# Minibinder design against LptE

The target is the LPS-assembly lipoprotein LptE from a Gammaproteobacteria bacterium. LptE helps LptD deliver lipopolysaccharide to the outer membrane.

Target sequence: MSGVLRTGLLLAVSLCAACGFHLRGDVALPDWLERVQVESEARYGEVAEELRRALRAAGAAVVEHPEGAQAVIRIEGEQSRRRILSVGSDGRPSEYELIYSLSYSVQDPAGGPRARPRSVTERRAYTFDEAEVLGKSTERDQLWRELRRLAVTAVLTRLRYSAAPRGGR

Starting binder: NNGGGSMEEKMRQLRSFKEYMSQLLADLASARAGLAEAEEDGDEEEAAEQREYVETAQKNIRPLTKWFEREFV

The site centres on a target strand carrying R83, I84, L85, S86 and V87, the following loop from S89 to P93, and nearby I99 and R123. The 73-residue binder meets it with two helices. Below, residues numbered up to 73 are the binder's, and higher numbers are the target's.

All structures and outcomes here are computed, with nothing measured in the lab. Each candidate is made from, and compared with, the best design so far, called the parent.

## 1. G42W/E45Q/Y53W/R70N

Y53 rests against target R83, I99 and R123, hydrogen-bonding to R123, while R70 bonds to the S89 backbone. G42 and E45 have no steady partners.

The set is predicted to be strongly deleterious, leaving no reliable binding pose. Tryptophan lacks tyrosine's hydroxyl and asparagine lacks arginine's reach, so either could contribute.

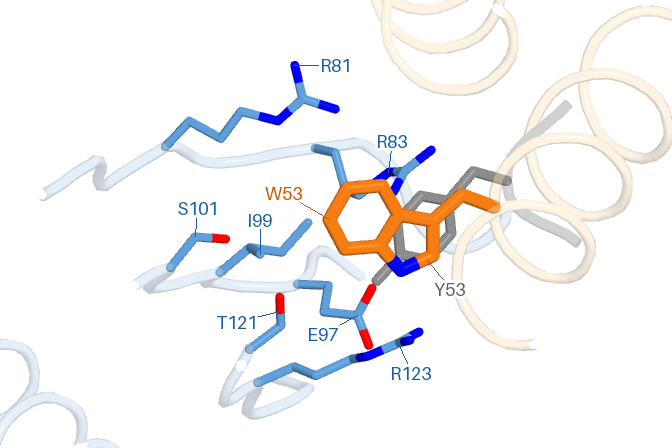
Y53W near target R83, I99 and R123, with the old side chain gray, the new one orange and target residues blue. These views use one predicted model apiece and draw its polar contacts as dashes; the text counts only contacts that most of the models share.

## 2. L24F/Q50L/L64Q/R70K

L24 lies against target I84, L64 touches G91, and R70 bonds to the S89 backbone. Q50 has no regular contact.

The predicted loss is large, and the binder's placement becomes uncertain. Polar glutamine may suit position 64 poorly, but the other mutations could equally be responsible.

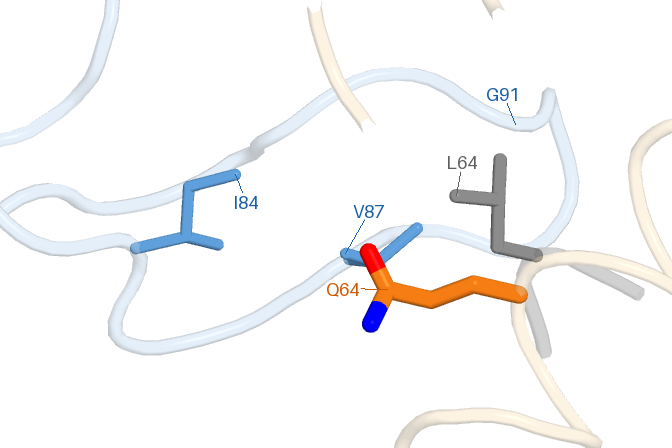
L64Q, overlaid on the parent's pose, with target I84, V87 and G91.

## 3. Y20H/Q23M/L24M

Y20 covers target R92 and P93, while Q23 and L24 flank I84.

The modelled interaction gets much weaker, with no dependable pose. Histidine's smaller, more polar ring may cover the loop less well, though the methionines' effects cannot be separated from it.

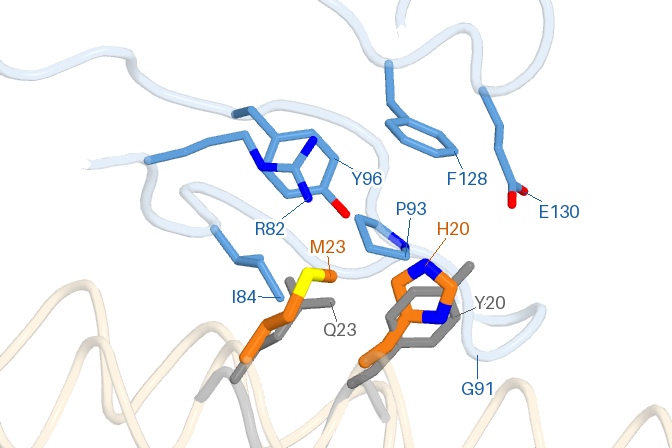
Y20H/Q23M, overlaid on the parent's pose, with target R82, I84, P93 and F128.

## 4. L24F/E52D

L24 contacts target I84, and E52 forms salt bridges with R83 and R123.

This candidate is predicted to bind far more weakly and cannot be placed with confidence. Aspartate keeps the charge but may fall short of the arginines, and phenylalanine may crowd I84.

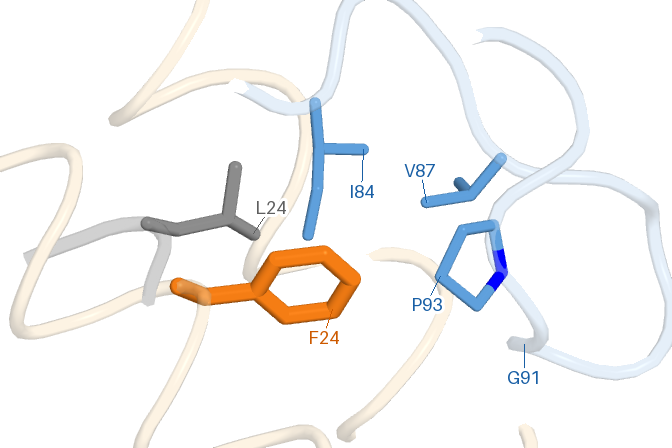
L24F with target I84, V87, G91 and P93.

## 5. L24I/D27M

L24 sits on target I84. D27 lies against R83 and hydrogen-bonds to the I84 backbone.

The pair brings a large predicted loss and no trustworthy pose. Methionine is a poor replacement for a hydrogen-bond acceptor, which could leave the strand's backbone unsatisfied. Isoleucine's different branching may also matter.

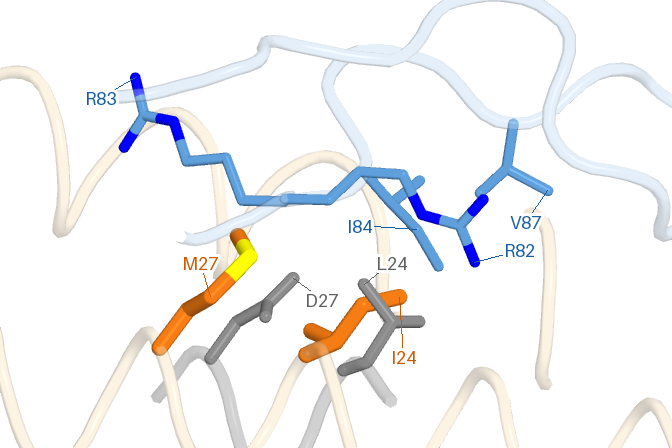
L24I/D27M with target R82, R83, I84 and V87.

## 6. Q23D/Y53E/T56D/P63H

Q23 touches target I84, T56 touches R83 and L85, and P63 touches V87. Y53 spans R83, I99 and R123.

These mutations are predicted to be highly deleterious, with no convincing complex. Despite the nearby arginines, the new acids probably substitute badly for packing against nonpolar I84, L85 and I99.

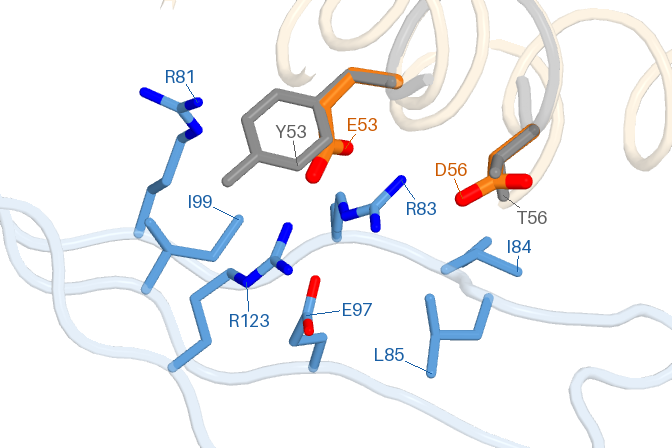
Y53E/T56D, overlaid on the parent's pose, with target R83, L85, I99 and R123.

## 7. L24F/Y53M

L24 meets target I84, while Y53 lies across R83, I99 and R123.

Predicted binding is much weaker, and the pose is again unresolved. Methionine gives up tyrosine's flat ring and hydroxyl. Every candidate containing L24F has fared badly, although none tests it alone.

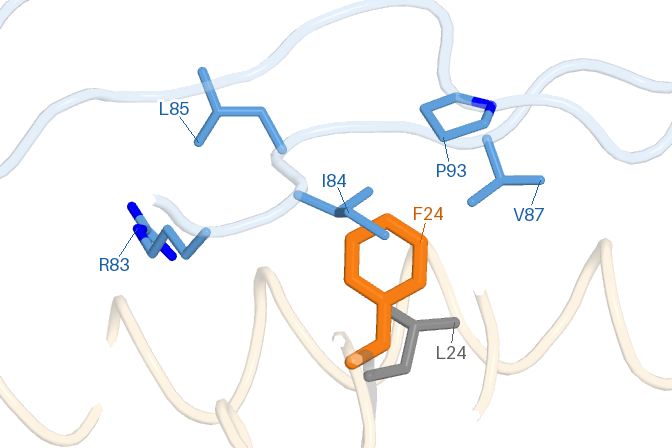
L24F, overlaid on the parent's pose, with target I84, L85, V87 and P93.

## 8. Q50E/L64M

Q50 has no steady partner, and L64 touches target G91.

The pair is predicted to be beneficial and becomes the parent. E50 forms a salt bridge with R81, and M64 settles against V87. Y53 also reaches R81 and Y20 reaches F128, while Q23 leaves I84. Both the charge pairing and methionine's flexible, nonpolar fit are plausible causes.

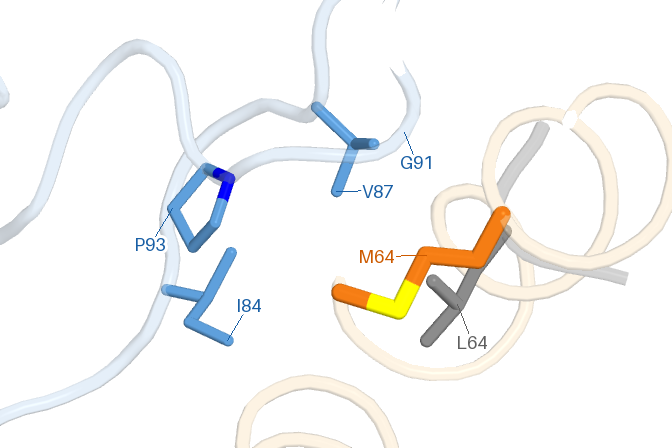
L64M with target I84, V87, G91 and P93.

## 9. M64R/R70K

M64 rests on target V87, and R70 hydrogen-bonds to the S89 backbone.

The modelled interaction gets far weaker. R64 touches G91 instead of V87, and K70 has no lasting contact. The pose shifts, separating E52 from R83 and Y53 from R81 and I99. A charged side chain probably suits V87 poorly, and lysine may not reproduce arginine's bonding geometry.

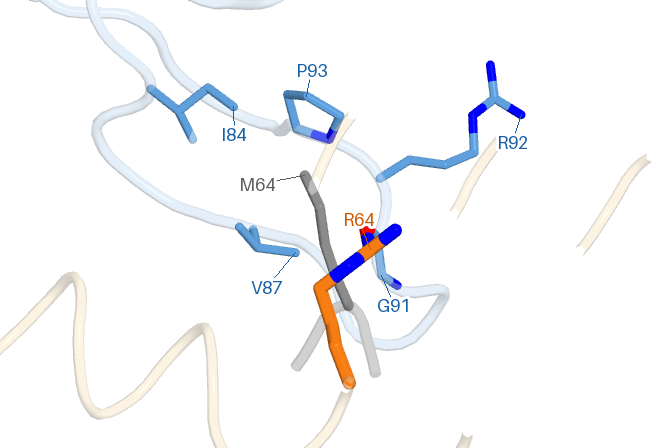
M64R with target V87, G91, R92 and P93.

## 10. D27T/A31L/D43L/E50D

D27 contacts target R83 and the I84 backbone, and E50 pairs with R81. A31 only grazes R81, and D43 has no steady partner.

The result is a large predicted loss, with no credible pose. Shorter side chains at 27 and 50 may miss their partners, while L31 could crowd R81.

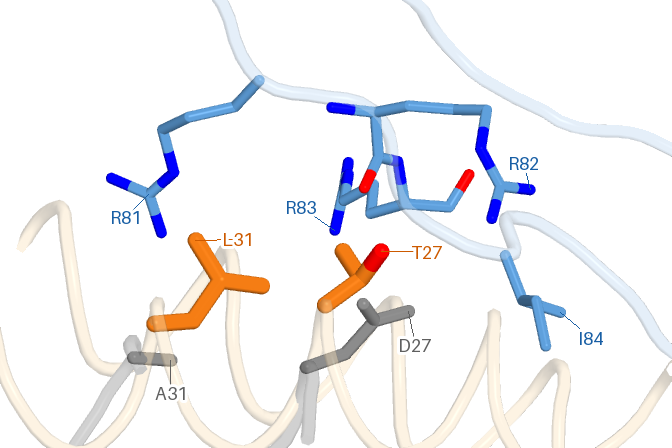
D27T/A31L, overlaid on the parent's pose, with target R81, R82, R83 and I84.

## 11. S16E/K18L/D27N/E46Q

D27 lies on target R83 and bonds to the I84 backbone. S16, K18 and E46 make no consistent contacts.

This candidate is predicted to bind more tightly and replaces the parent. N27 keeps the old contacts and adds a hydrogen bond to the R82 backbone, probably because an amide can donate as well as accept. Q46 brushes the target around S119 and T121, while E16 and L18 have no steady partners. D43 gains a bond to S119, and Y53 loses its bond to R123. N27 is a plausible contributor, but it is not tested alone.

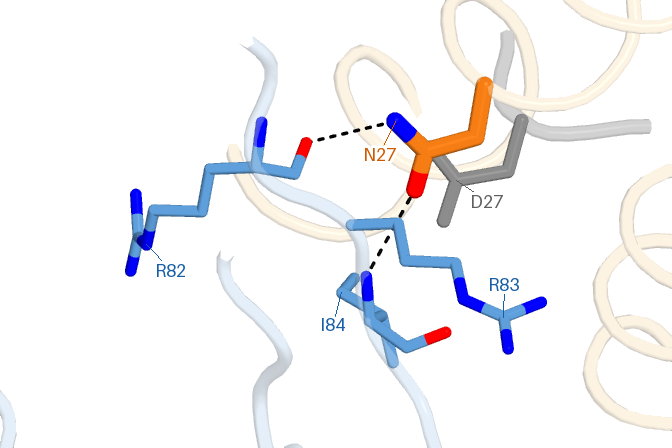
D27N with target R82, R83 and I84.

## 12. Q23E/L35F/P63K

In the current parent, Q23 touches target I84 and P63 touches V87. L35 has no regular target contact.

The set gives a predicted gain and is carried forward. E23 keeps I84 and adds a salt bridge with R82. K63 lies along V87 and bonds to its backbone, while F35 has no steady partner. Q46 now bonds to T121, though Y20 loses F128. The new polar contacts may explain the gain, and removing a proline could also steady the second helix.

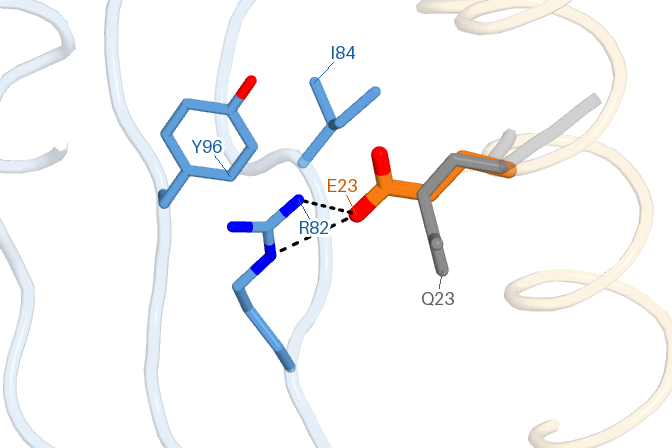
Q23E with target R82, I84 and Y96.

## 13. N27D/E50A/E52M

N27 bonds to the target's R82 and I84 backbone. E50 pairs with R81, and E52 with R83 and R123.

The combination is predicted to be strongly deleterious. D27 keeps the I84 bond but loses R82, and neither A50 nor M52 holds a partner. Contacts from S30, D41 and D43 also disappear. Stripping acids from an arginine-rich face is a likely cause.

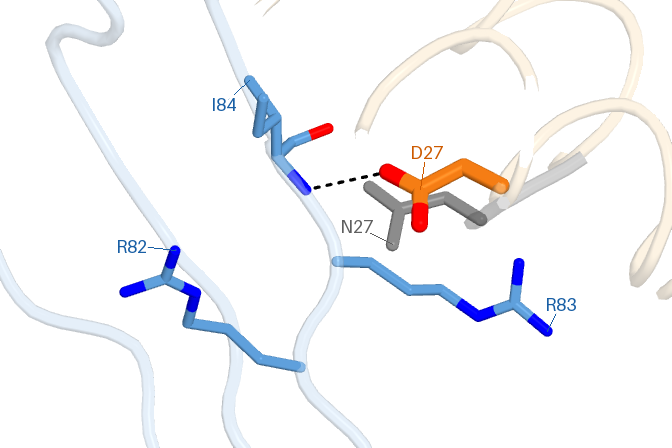
N27D with target R82, R83 and I84.

## 14. E45Q/E50A

In the parent, E45 forms a salt bridge with target R158, and E50 forms one with R81.

Binding is predicted to be much weaker. Neither replacement keeps a steady contact, and N27, D41 and D43 lose their links to R82, P117 and S119, respectively. Y53 regains its R123 bond. The charges probably help anchor this end of the binder, though their separate shares are unknown.

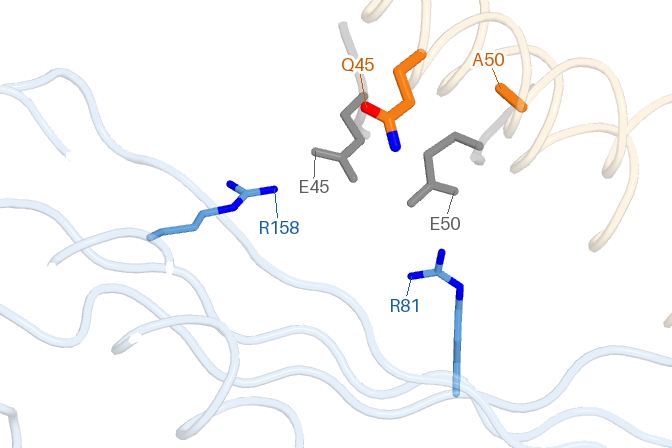
E45Q/E50A with target R81 and R158.

## 15. D41Q/N60L/M64I

D41 touches target P117, and M64 touches V87. N60 hydrogen-bonds to the backbone of I84, L85 and V87.

The outcome is a predicted loss. L60 lies along the same strand, but its side chain cannot hydrogen-bond, a likely cost. Q41 and I64 only skim R116 and G91, respectively, and the E45 salt bridge with R158 disappears.

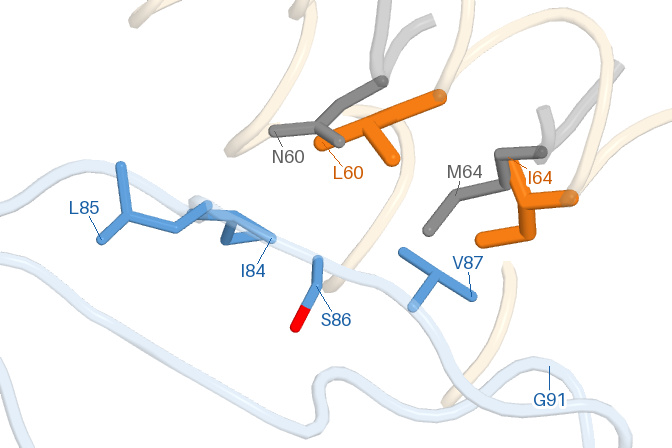
N60L/M64I with target I84, L85, S86, V87 and G91.

## The best design

Candidate 12 is the best overall and is predicted to bind far more tightly than the start, with a confidently modelled interface. It carries S16E/K18L/Q23E/D27N/L35F/E46Q/Q50E/P63K/L64M. In its final model, E16 also pairs with target R92.

Final binder: NNGGGSMEEKMRQLREFLEYMSELLANLASARAGFAEAEEDGDEEQAAEEREYVETAQKNIRKMTKWFEREFV

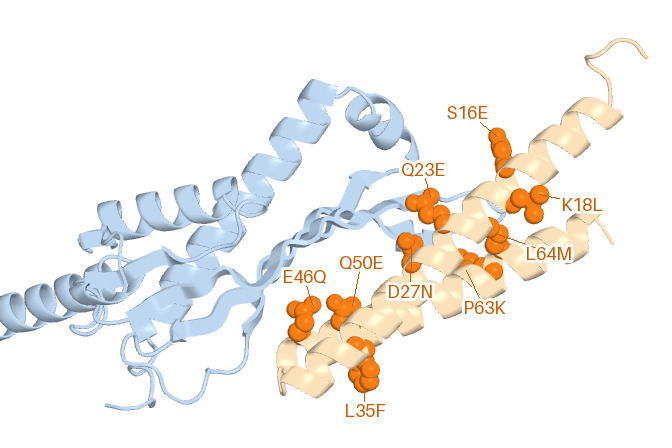
The final complex, with the target pale blue, the binder pale orange and side chains that differ from the start shown as orange spheres.

## What the target wants

Mutations always come in groups here, so preferences at single positions are inferences. The predictions favor glutamates facing the target's arginines: binder E23 with R82, E45 with R158, E50 with R81, and E52 with R83 and R123. They also favor asparagines at binder positions 27 and 60, which hydrogen-bond to the exposed backbone between R82 and V87.

Packing completes the modelled interface, with binder Y20 on R92 and P93, L24 on I84, Y53 across I99 and the neighbouring arginines, T56 on L85, and M64 on V87. Binder K63, W67 and R70 bond to the backbone at V87, D90 and S89, respectively.

The predictions argue against shortening or neutralizing the paired glutamates, replacing the asparagines with nonpolar residues, and putting charges at binder positions 53, 56 or 64. Every candidate that replaces L24, Y53 or R70 brings a large predicted loss, so these are best retained.